# Fitting a nanobody to the strands of a FabZ family protein

This site on a 3-hydroxyacyl-ACP dehydratase FabZ family protein posed a problem of mixed chemistry. Its strands and loops set nonpolar side chains, which favor burial, beside charged and polar groups, which are costly to bury without a partner. All structures and binding effects here were computed rather than measured, and may be mistaken.

Target sequence: MIDLSYAPTELPQVLDLVSVDSASAELTLQIQPALVWFQGHFPQTPILPGVVQLNWVRIVAARLWQEHAHWLSTASQLEAIKFQQVIRPGDTVQLHMQLQPDRRRVQFTYFSDAKVFASGRLVAAL

Starting nanobody: QVQLVESGGGLVQPGRSLRLSCAASGYTISFSLLAWYRQAPGKQRELVASISPLGRTNYADSVKGRFTISRDNGKNTVYLQMNSLKPEDTAVYYCNVKVEDYWGQGTQVTVSS

A model of the two together, with the target as the first chain:
């Protein structure tokens, strides 16, 4: 199982991982309150920044699919990005990722049950 | 153009079963969070069940153990197996693609003796 505990103030805790094949994964993440990303963002209303959510997709995808890490870690082009609901300290969320290597693209959705927090695609230059 | 077409509704006696299908066209559901909702007369639309791309399911308490959501990505279809139907399950049932917020027209389920 992927382990992110080397950076517990910057990365979420992985509670569970489901992988059906070499291109699909679904994780259960604990959004611990001690994450540095809640400091000052925002006073009395801590929310997980959208750019952090995108960066976590890059980091986790590169760890899961190391043969594609060279392009995953730099996938900066954004397609169809939506931040629909805030993720707060203490939330437990699922992250689904679908890798499309031929397009150097990863599609992601942060959700819990039928609630969608964020979704979109990250793309690297071919 | 995207279409979601529900089928399998009808009139059944309490204790019987129905299987609802929702076939998608113009959109590939393989990577989508999918849901079934229902709306009874005079009530708000409520979540019945959801299924993630990799098969994680969630159910309303009122249907747990009786209903099963499933997906067949090869047929671009989501299903709701409804067992041990009760009169309180009477509603119009809708399928939904969560992120894109696509909805079907609904299929009527009526449970009555």
């Amino acid at each position: 199982m992927i382990d992110l505990s080397y950076a517990p103030t910057e990365l979420p805790q992985v509670l569970d991982l489901v992988s059906v094949d070499s291109a699909s994964a679904e994780l259960t993440l604990q959004i611990q309150p001690a994450l540095v990303w809640f400091q000052g963002h925002f006073p009395q209303t801590p929310i997980l920044p959208g750019v952090v959510q995108l960066n976590w997709v890059r980091i986790v995808a590169a760890r899961l699919w190391q043969e594609h890490a060279h392009w995953l870690s730099t996938a900066s082009q954004l397609e169809a990005i939506k931040f629909q609901q805030v993720i707060r300290p203490g939330d437990t969320v699922q992250l689904h990722m679908q890798l499309q290597p031929d397009r150097r693209r990863v599609q992601f959705t942060y959700f819990s049950d039928a609630k969608v927090f964020a979704s979109g695609r990250l793309v690297a230059a071919l | 153009q995207v279409q979601l077409v529900e089928s399998g509704g009808g009139l059944v006696q309490p204790g019987r079963s129905l299987r609802l299908s929702c076939a998608a066209s113009g959109y590939t559901i393989s990577f989508s969070l999918l849901a079934w909702y229902r709306q009874a007369p005079g009530k708000q639309r409520e979540l019945v069940a959801s299924i993630s791309p990799l098969g994680r399911t969630n159910y309303a308490d009122s249907v747990k153990g009786r209903f099963t959501i499933s997906r067949d990505n090869g047929k671009n279809t989501v299903y709701l197996q409804m067992n041990s139907l009760k009169p309180e399950d009477t509603a119009v049932y809708y399928c939904n693609v969560k992120v894109e917020d696509y909805w079907g027209q609904g299929t009527q389920v009526t449970v009555s003796s």

Numbering runs sequentially along each chain rather than following an antibody scheme. Each variant was made from, and compared with, the current lead, initially the starting nanobody.

## CDR2 and neighboring CDR1

Leu54→Gly with Arg56→Pro, both in CDR2, was predicted to bind far worse. Leu54 had covered a target patch including Val18, Val20 and His96, while Arg56 formed salt bridges with target Asp16 and Glu26. No reliable pose emerged. Losing either side chain, or altering backbone flexibility, could have been responsible.

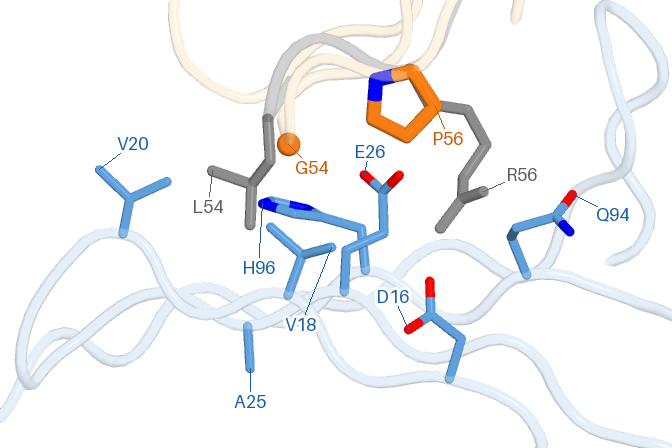
Leu54→Gly and Arg56→Pro overlaid on the earlier pose near target Asp16, Val18, Val20 and Glu26, with old side chains gray, new ones orange and target residues blue. Dashes in these pictures mark polar contacts in a single prediction; only those that persist from model to model count as bonds in the text.

For Asn58→Leu in CDR2, the predicted effect was strongly negative. Asparagine had rested against target Asp113. The variant could not be placed with confidence, but leucine plausibly made a poor neighbor for a carboxylate, having no hydrogen bond to offer.

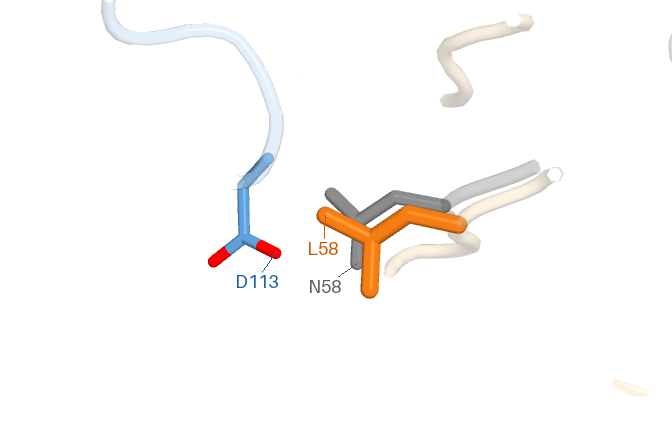
Asn58→Leu beside target Asp113.

Leu33→Tyr in CDR1 was expected to reduce affinity greatly. Leucine had made nonpolar contact with target Phe111 and Ala114. A bulkier phenol may not have fitted there, although the pose was too uncertain to tell.

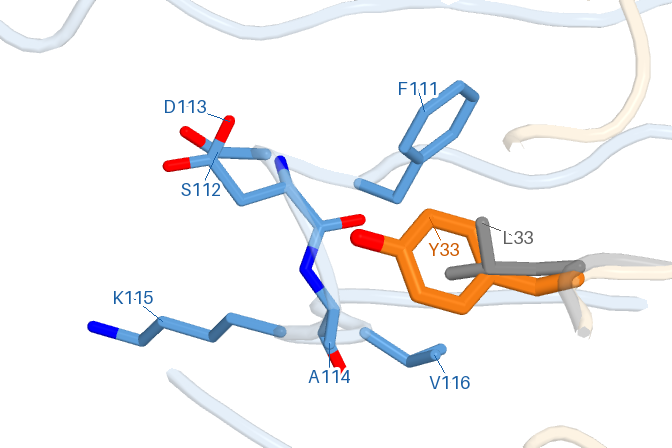
Leu33→Tyr overlaid on the earlier pose near target Phe111 and Ala114.

Pro53→Thr in CDR2 scored far below the current lead. Proline had leaned on target His96, and its ring may also have held the loop in shape. The threonine variant yielded no dependable pose.

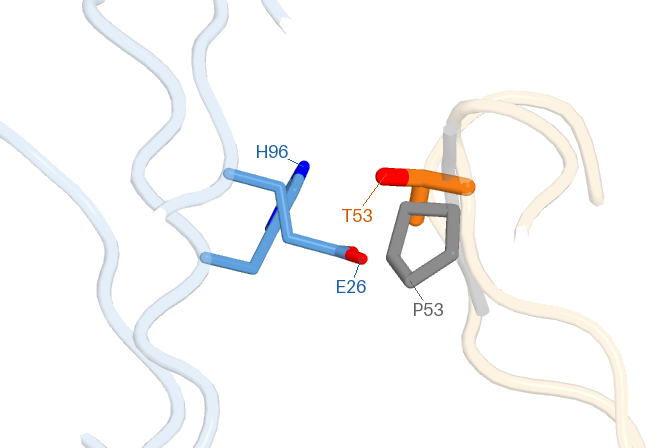
Pro53→Thr with target Glu26 and His96.

With Asn58→His, predicted binding was improved. Histidine kept the contact with target Asp113 and added a hydrogen bond to it. Together with the leucine result, this suggested that the acid favored a polar partner within reach. This variant became the current lead.

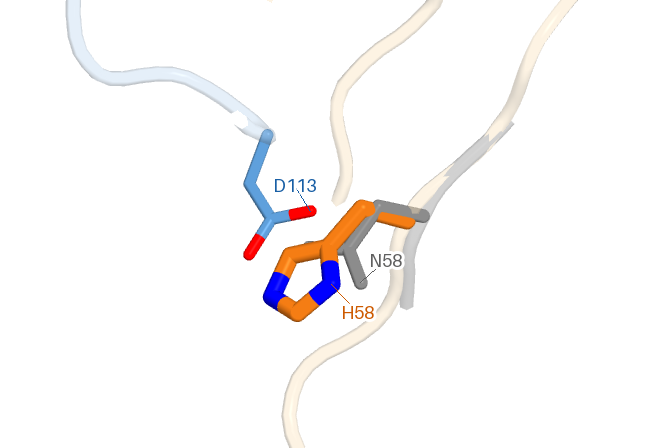
Asn58→His beside target Asp113.

Arg56→Tyr was predicted to bind worse. Tyrosine still touched target Gln94 but gave up the salt bridges to Asp16 and Glu26 and a hydrogen bond to Thr28. A new hydrogen bond from the binder's Leu54 backbone to target Glu26 apparently could not replace a positive charge beside those acids.

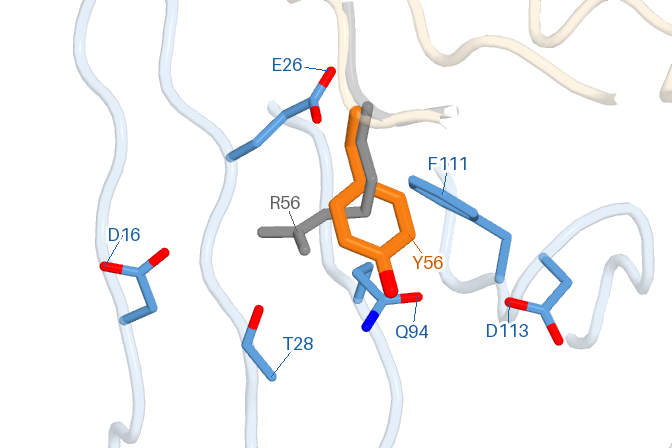
Arg56→Tyr among target Asp16, Glu26, Thr28 and Gln94.

## CDR3 and the contacts along the strands

Lys98→Trp in CDR3 had a strongly negative predicted effect. Lysine had lain against target Ala114 and hydrogen-bonded to its backbone. A rigid indole may have been too large for that space, though no trustworthy pose was available to check.

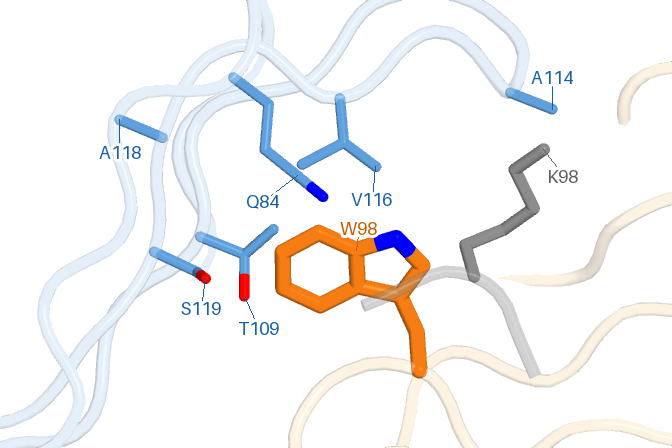
Lys98→Trp near target Gln84, Ala114 and Val116.

Phe31→Tyr in CDR1, paired with Ser52→His in CDR2, scored far below the current lead. Phe31 had touched target Gln98 and Gln107, while Ser52 met target Phe111 and hydrogen-bonded to Glu26. Both substitutions added bulk, but the pose was unresolved and neither could be singled out.

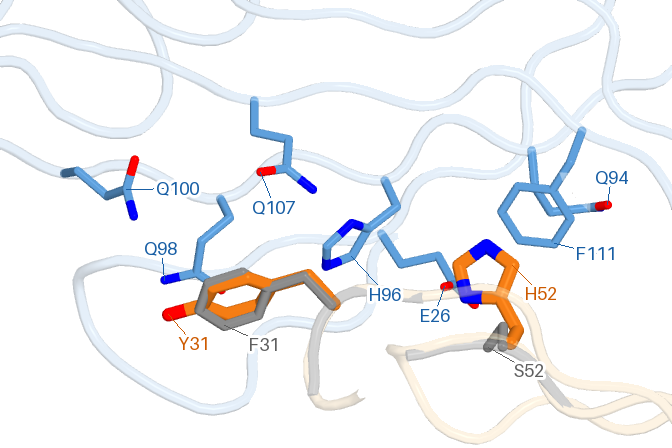
Phe31→Tyr and Ser52→His overlaid on the earlier pose near target Glu26, Gln98, Gln107 and Phe111.

Pro53→Val was expected to reduce affinity sharply. Valine preserved the contact with target His96, though binder Phe31 lost target Gln107. That small change hardly explained the result. Since threonine also fared badly, proline's constraint on the backbone seemed the likelier factor.

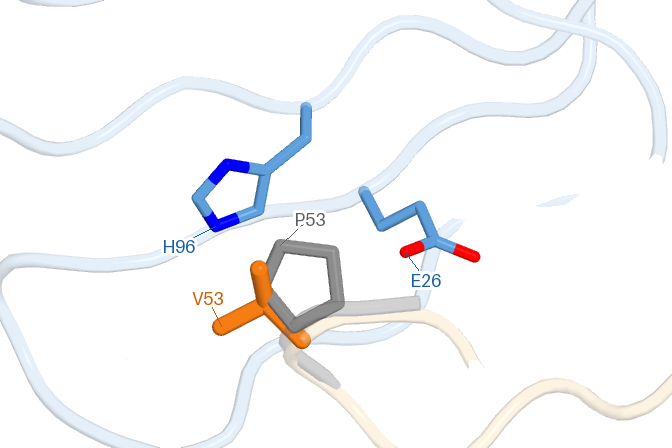
Pro53→Val with target Glu26 and His96.

After Leu54→Arg, predicted binding was reduced. In the current lead, leucine contacted target Ser24, Ala25, Glu26 and His96. Arginine kept only Glu26, with a hydrogen bond from its own backbone but no salt bridge, and binder Phe31 lost target Gln107. Nonpolar coverage seemed more useful here than charge.

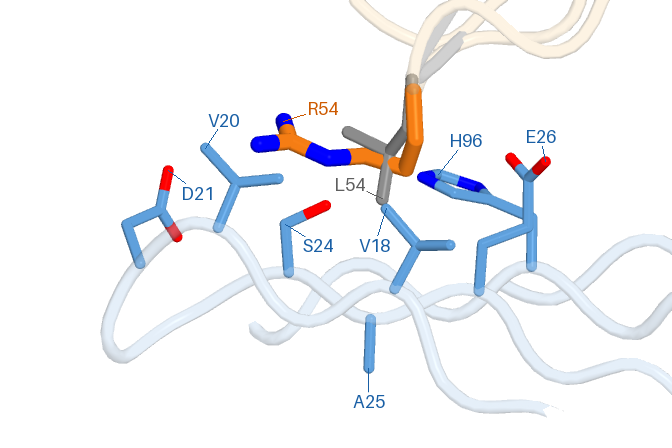
Leu54→Arg near target Ser24, Ala25, Glu26 and His96.

Ser52→Ala, paired with Lys98→Pro, scored above the current lead. Alanine stayed against target Phe111 without serine's hydrogen bond to Glu26. Proline lost lysine's bond to target Ala114 and only grazed the surface. Elsewhere, binder Glu100 gained a salt bridge with target Lys82 and binder Arg56 settled against target Glu26, while binder Phe31 lost target Gln107. The gains may have outweighed the losses, but neither substitution was tested alone. Both were carried forward.

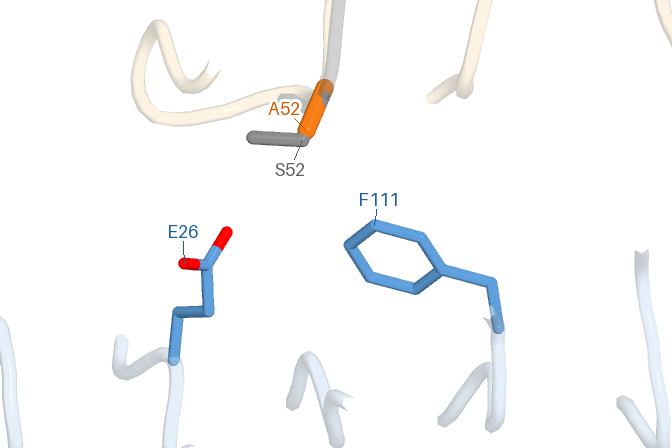
Ser52→Ala with target Glu26 and Phe111.

Pro98→Trp was predicted to bind far worse. Proline had merely brushed target Gln84, Ala114 and Val116. The nanobody now adopted a different pose, with tryptophan against target Val14, Leu27, Arg63 and Leu64, suggesting again that the original arrangement lacked room for an indole.

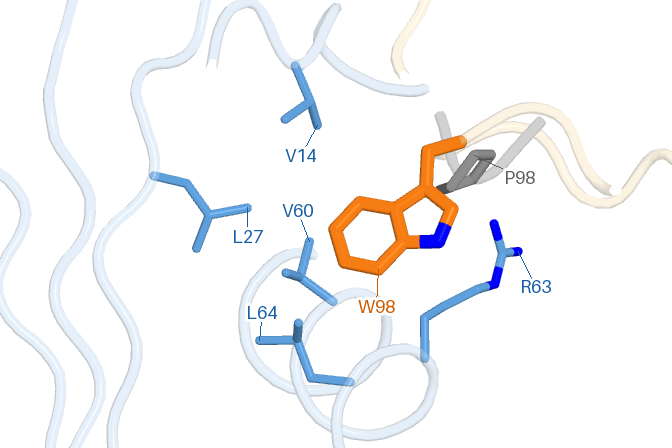
Pro98→Trp near target Val14, Leu27, Arg63 and Leu64, with the old binder overlaid on the new pose.

Phe31→Asn was expected to enhance affinity. Both side chains touched target Gln98, so the contacts did not explain the gain. A small amide may simply have suited this polar neighborhood better than a phenyl ring. Asn31 joined His58, Ala52 and Pro98 in the current lead.

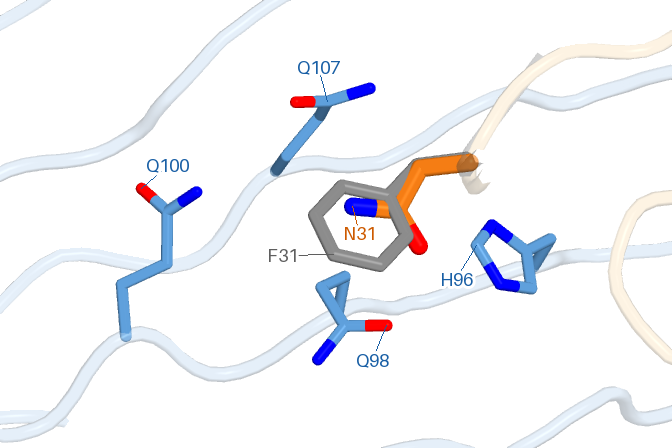
Phe31→Asn near target Gln98 and Gln107.

The predicted effect of Leu54→Ile was negative. Isoleucine retained target Val18, Val20 and Glu26 but lost Ser24, Ala25 and His96. Binder Asn31 gained a hydrogen bond to target Gln98, yet binder Arg56 lost its bond to target Thr28 and its packing against Glu26 and Gln94. Branching nearer the backbone apparently disturbed the fit of the surrounding loop.

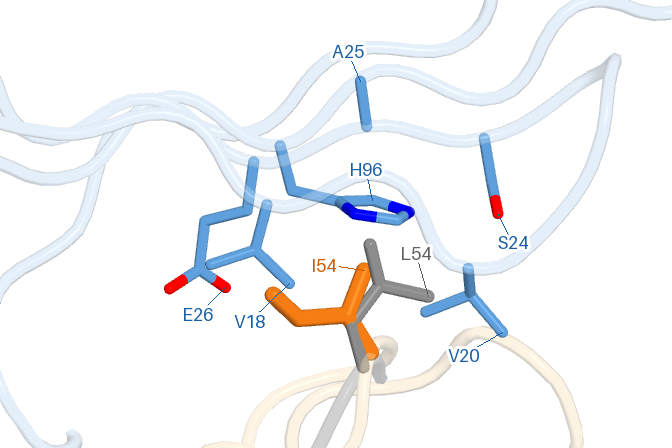
Leu54→Ile among target Val18, Val20, Glu26 and His96.

## The surface around target Phe111 and Ala114

Ser50→Trp in CDR2 greatly reduced predicted binding. Serine had touched target Ala114 and hydrogen-bonded to the Asp113 backbone. Tryptophan reached target Phe111 and made its own hydrogen bond to Asp113, but binder Arg56, His58 and Val99 lost packing against target Gln94, Asp113 and Ser119, respectively. The large ring probably gained its contacts by displacing others.

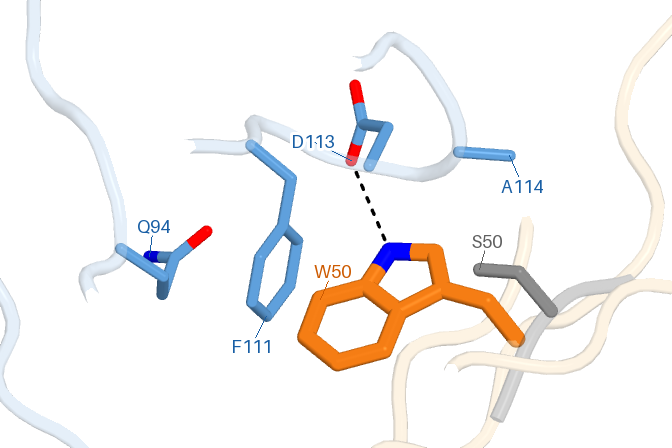
Ser50→Trp near target Phe111, Asp113 and Ala114.

Together, Asn31→Ser and Leu33→Phe were predicted to bind far worse. Serine scarcely reached target Gln98, and phenylalanine kept target Phe111 but lost Ala114. The binder also lost Ser50's hydrogen bond to target Asp113, Arg56's salt bridge to target Asp16 and Val99's contact with target Ser119. Crowding at position 33 would agree with the tyrosine result, although Ser31 may have contributed.

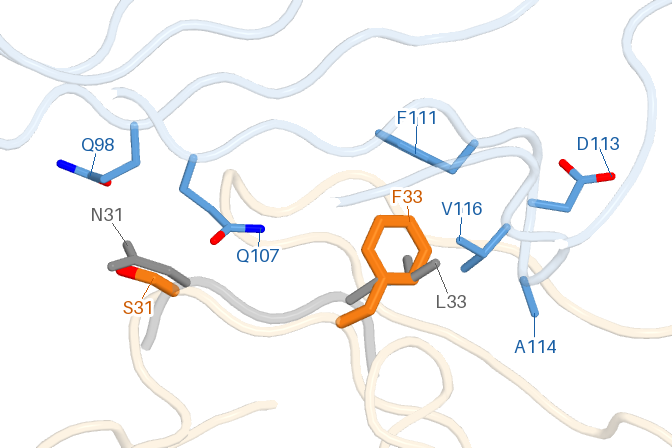
Asn31→Ser and Leu33→Phe with target Gln98, Phe111 and Ala114.

Ser50→Phe scored far below the current lead. The ring met target Phe111 but could not replace serine's hydrogen bond. Binder Leu33 lost target Ala114, Arg56 its salt bridge to target Asp16, and His58 its hydrogen bond to target Asp113. As with tryptophan, excess bulk was the likely cause.

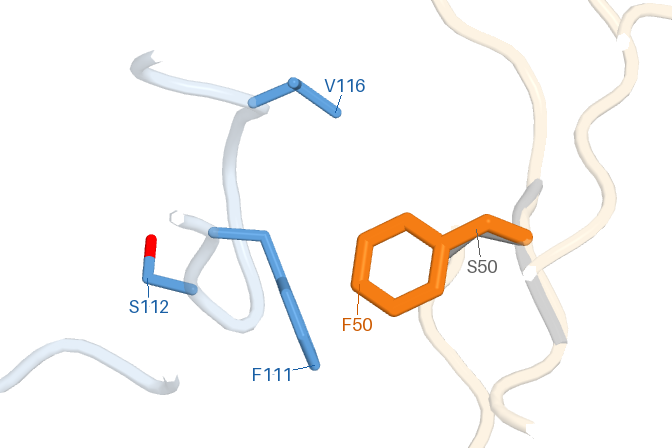
Ser50→Phe near target Phe111, Ser112 and Val116, with the old binder overlaid on the new pose.

Ala35→Tyr in CDR1, combined with Ser50→Tyr, was expected to reduce affinity severely. Both small residues had sat by target Ala114, alanine only just reaching it, and the variant had no credible pose. The other aromatic substitutions at position 50 suggested that Tyr50 could account for this, leaving Tyr35's role unknown.

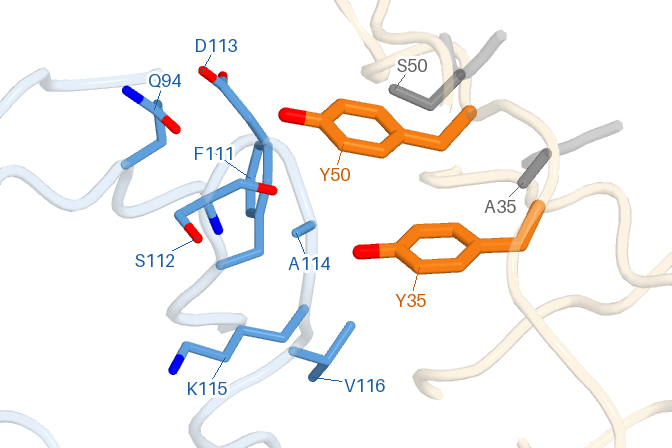
Ala35→Tyr and Ser50→Tyr near target Phe111, Asp113 and Ala114.

For Leu33→Lys with Val99→Phe in CDR3, the predicted effect was strongly negative. Valine had rested on target Val116 and Ser119, its backbone hydrogen-bonded to Lys82. Lysine may have brought an unpaired charge to leucine's place by target Phe111, or phenylalanine may have crowded CDR3. The uncertain pose left both possibilities open.

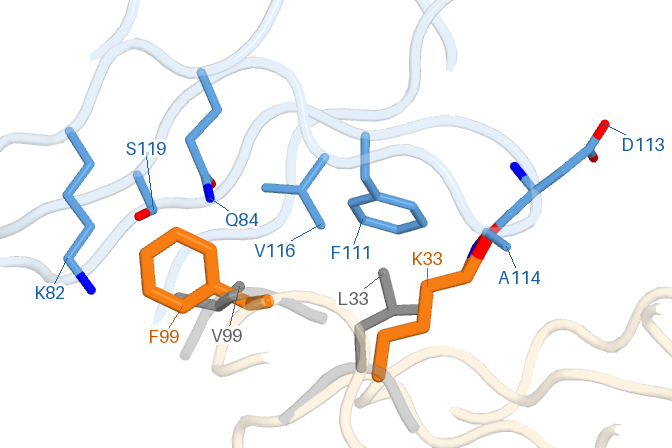
Leu33→Lys and Val99→Phe near target Lys82, Phe111, Val116 and Ser119.

## The interface as a whole

The best design carried Phe31→Asn, Ser52→Ala, Asn58→His and Lys98→Pro. It was predicted to bind far better than the starting nanobody, with a confidently modelled interface.

Final sequence: QVQLVESGGGLVQPGRSLRLSCAASGYTISNSLLAWYRQAPGKQRELVASIAPLGRTHYADSVKGRFTISRDNGKNTVYLQMNSLKPEDTAVYYCNVPVEDYWGQGTQVTVSS

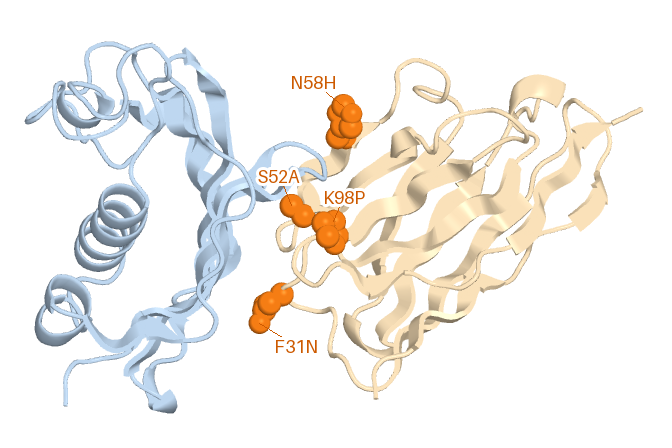
The final complex, with the target pale blue, the binder pale orange and side chains that differ from the start as orange spheres.

The predictions favored an interface carried largely by the binder's CDR2: a small, hydrogen-bonding Ser50, a rigid Pro53, Leu54 over the target's valine patch, positive Arg56 at target Asp16 and Glu26, and His58 as a polar partner for target Asp113. Around these, they favored aliphatic Leu33 against target Phe111 and a small amide at position 31. Compact Ala52 and Pro98 were favored as a pair, while binder Val99 and Glu100 linked CDR3 to target Val116, Ser119 and Lys82.

They disfavored aromatic bulk at binder positions 33, 50 and 98, a nonpolar leucine at 58, and every tested replacement of Pro53, Leu54 or Arg56. On this surface, matching local shape and polarity served predicted binding better than adding large rings.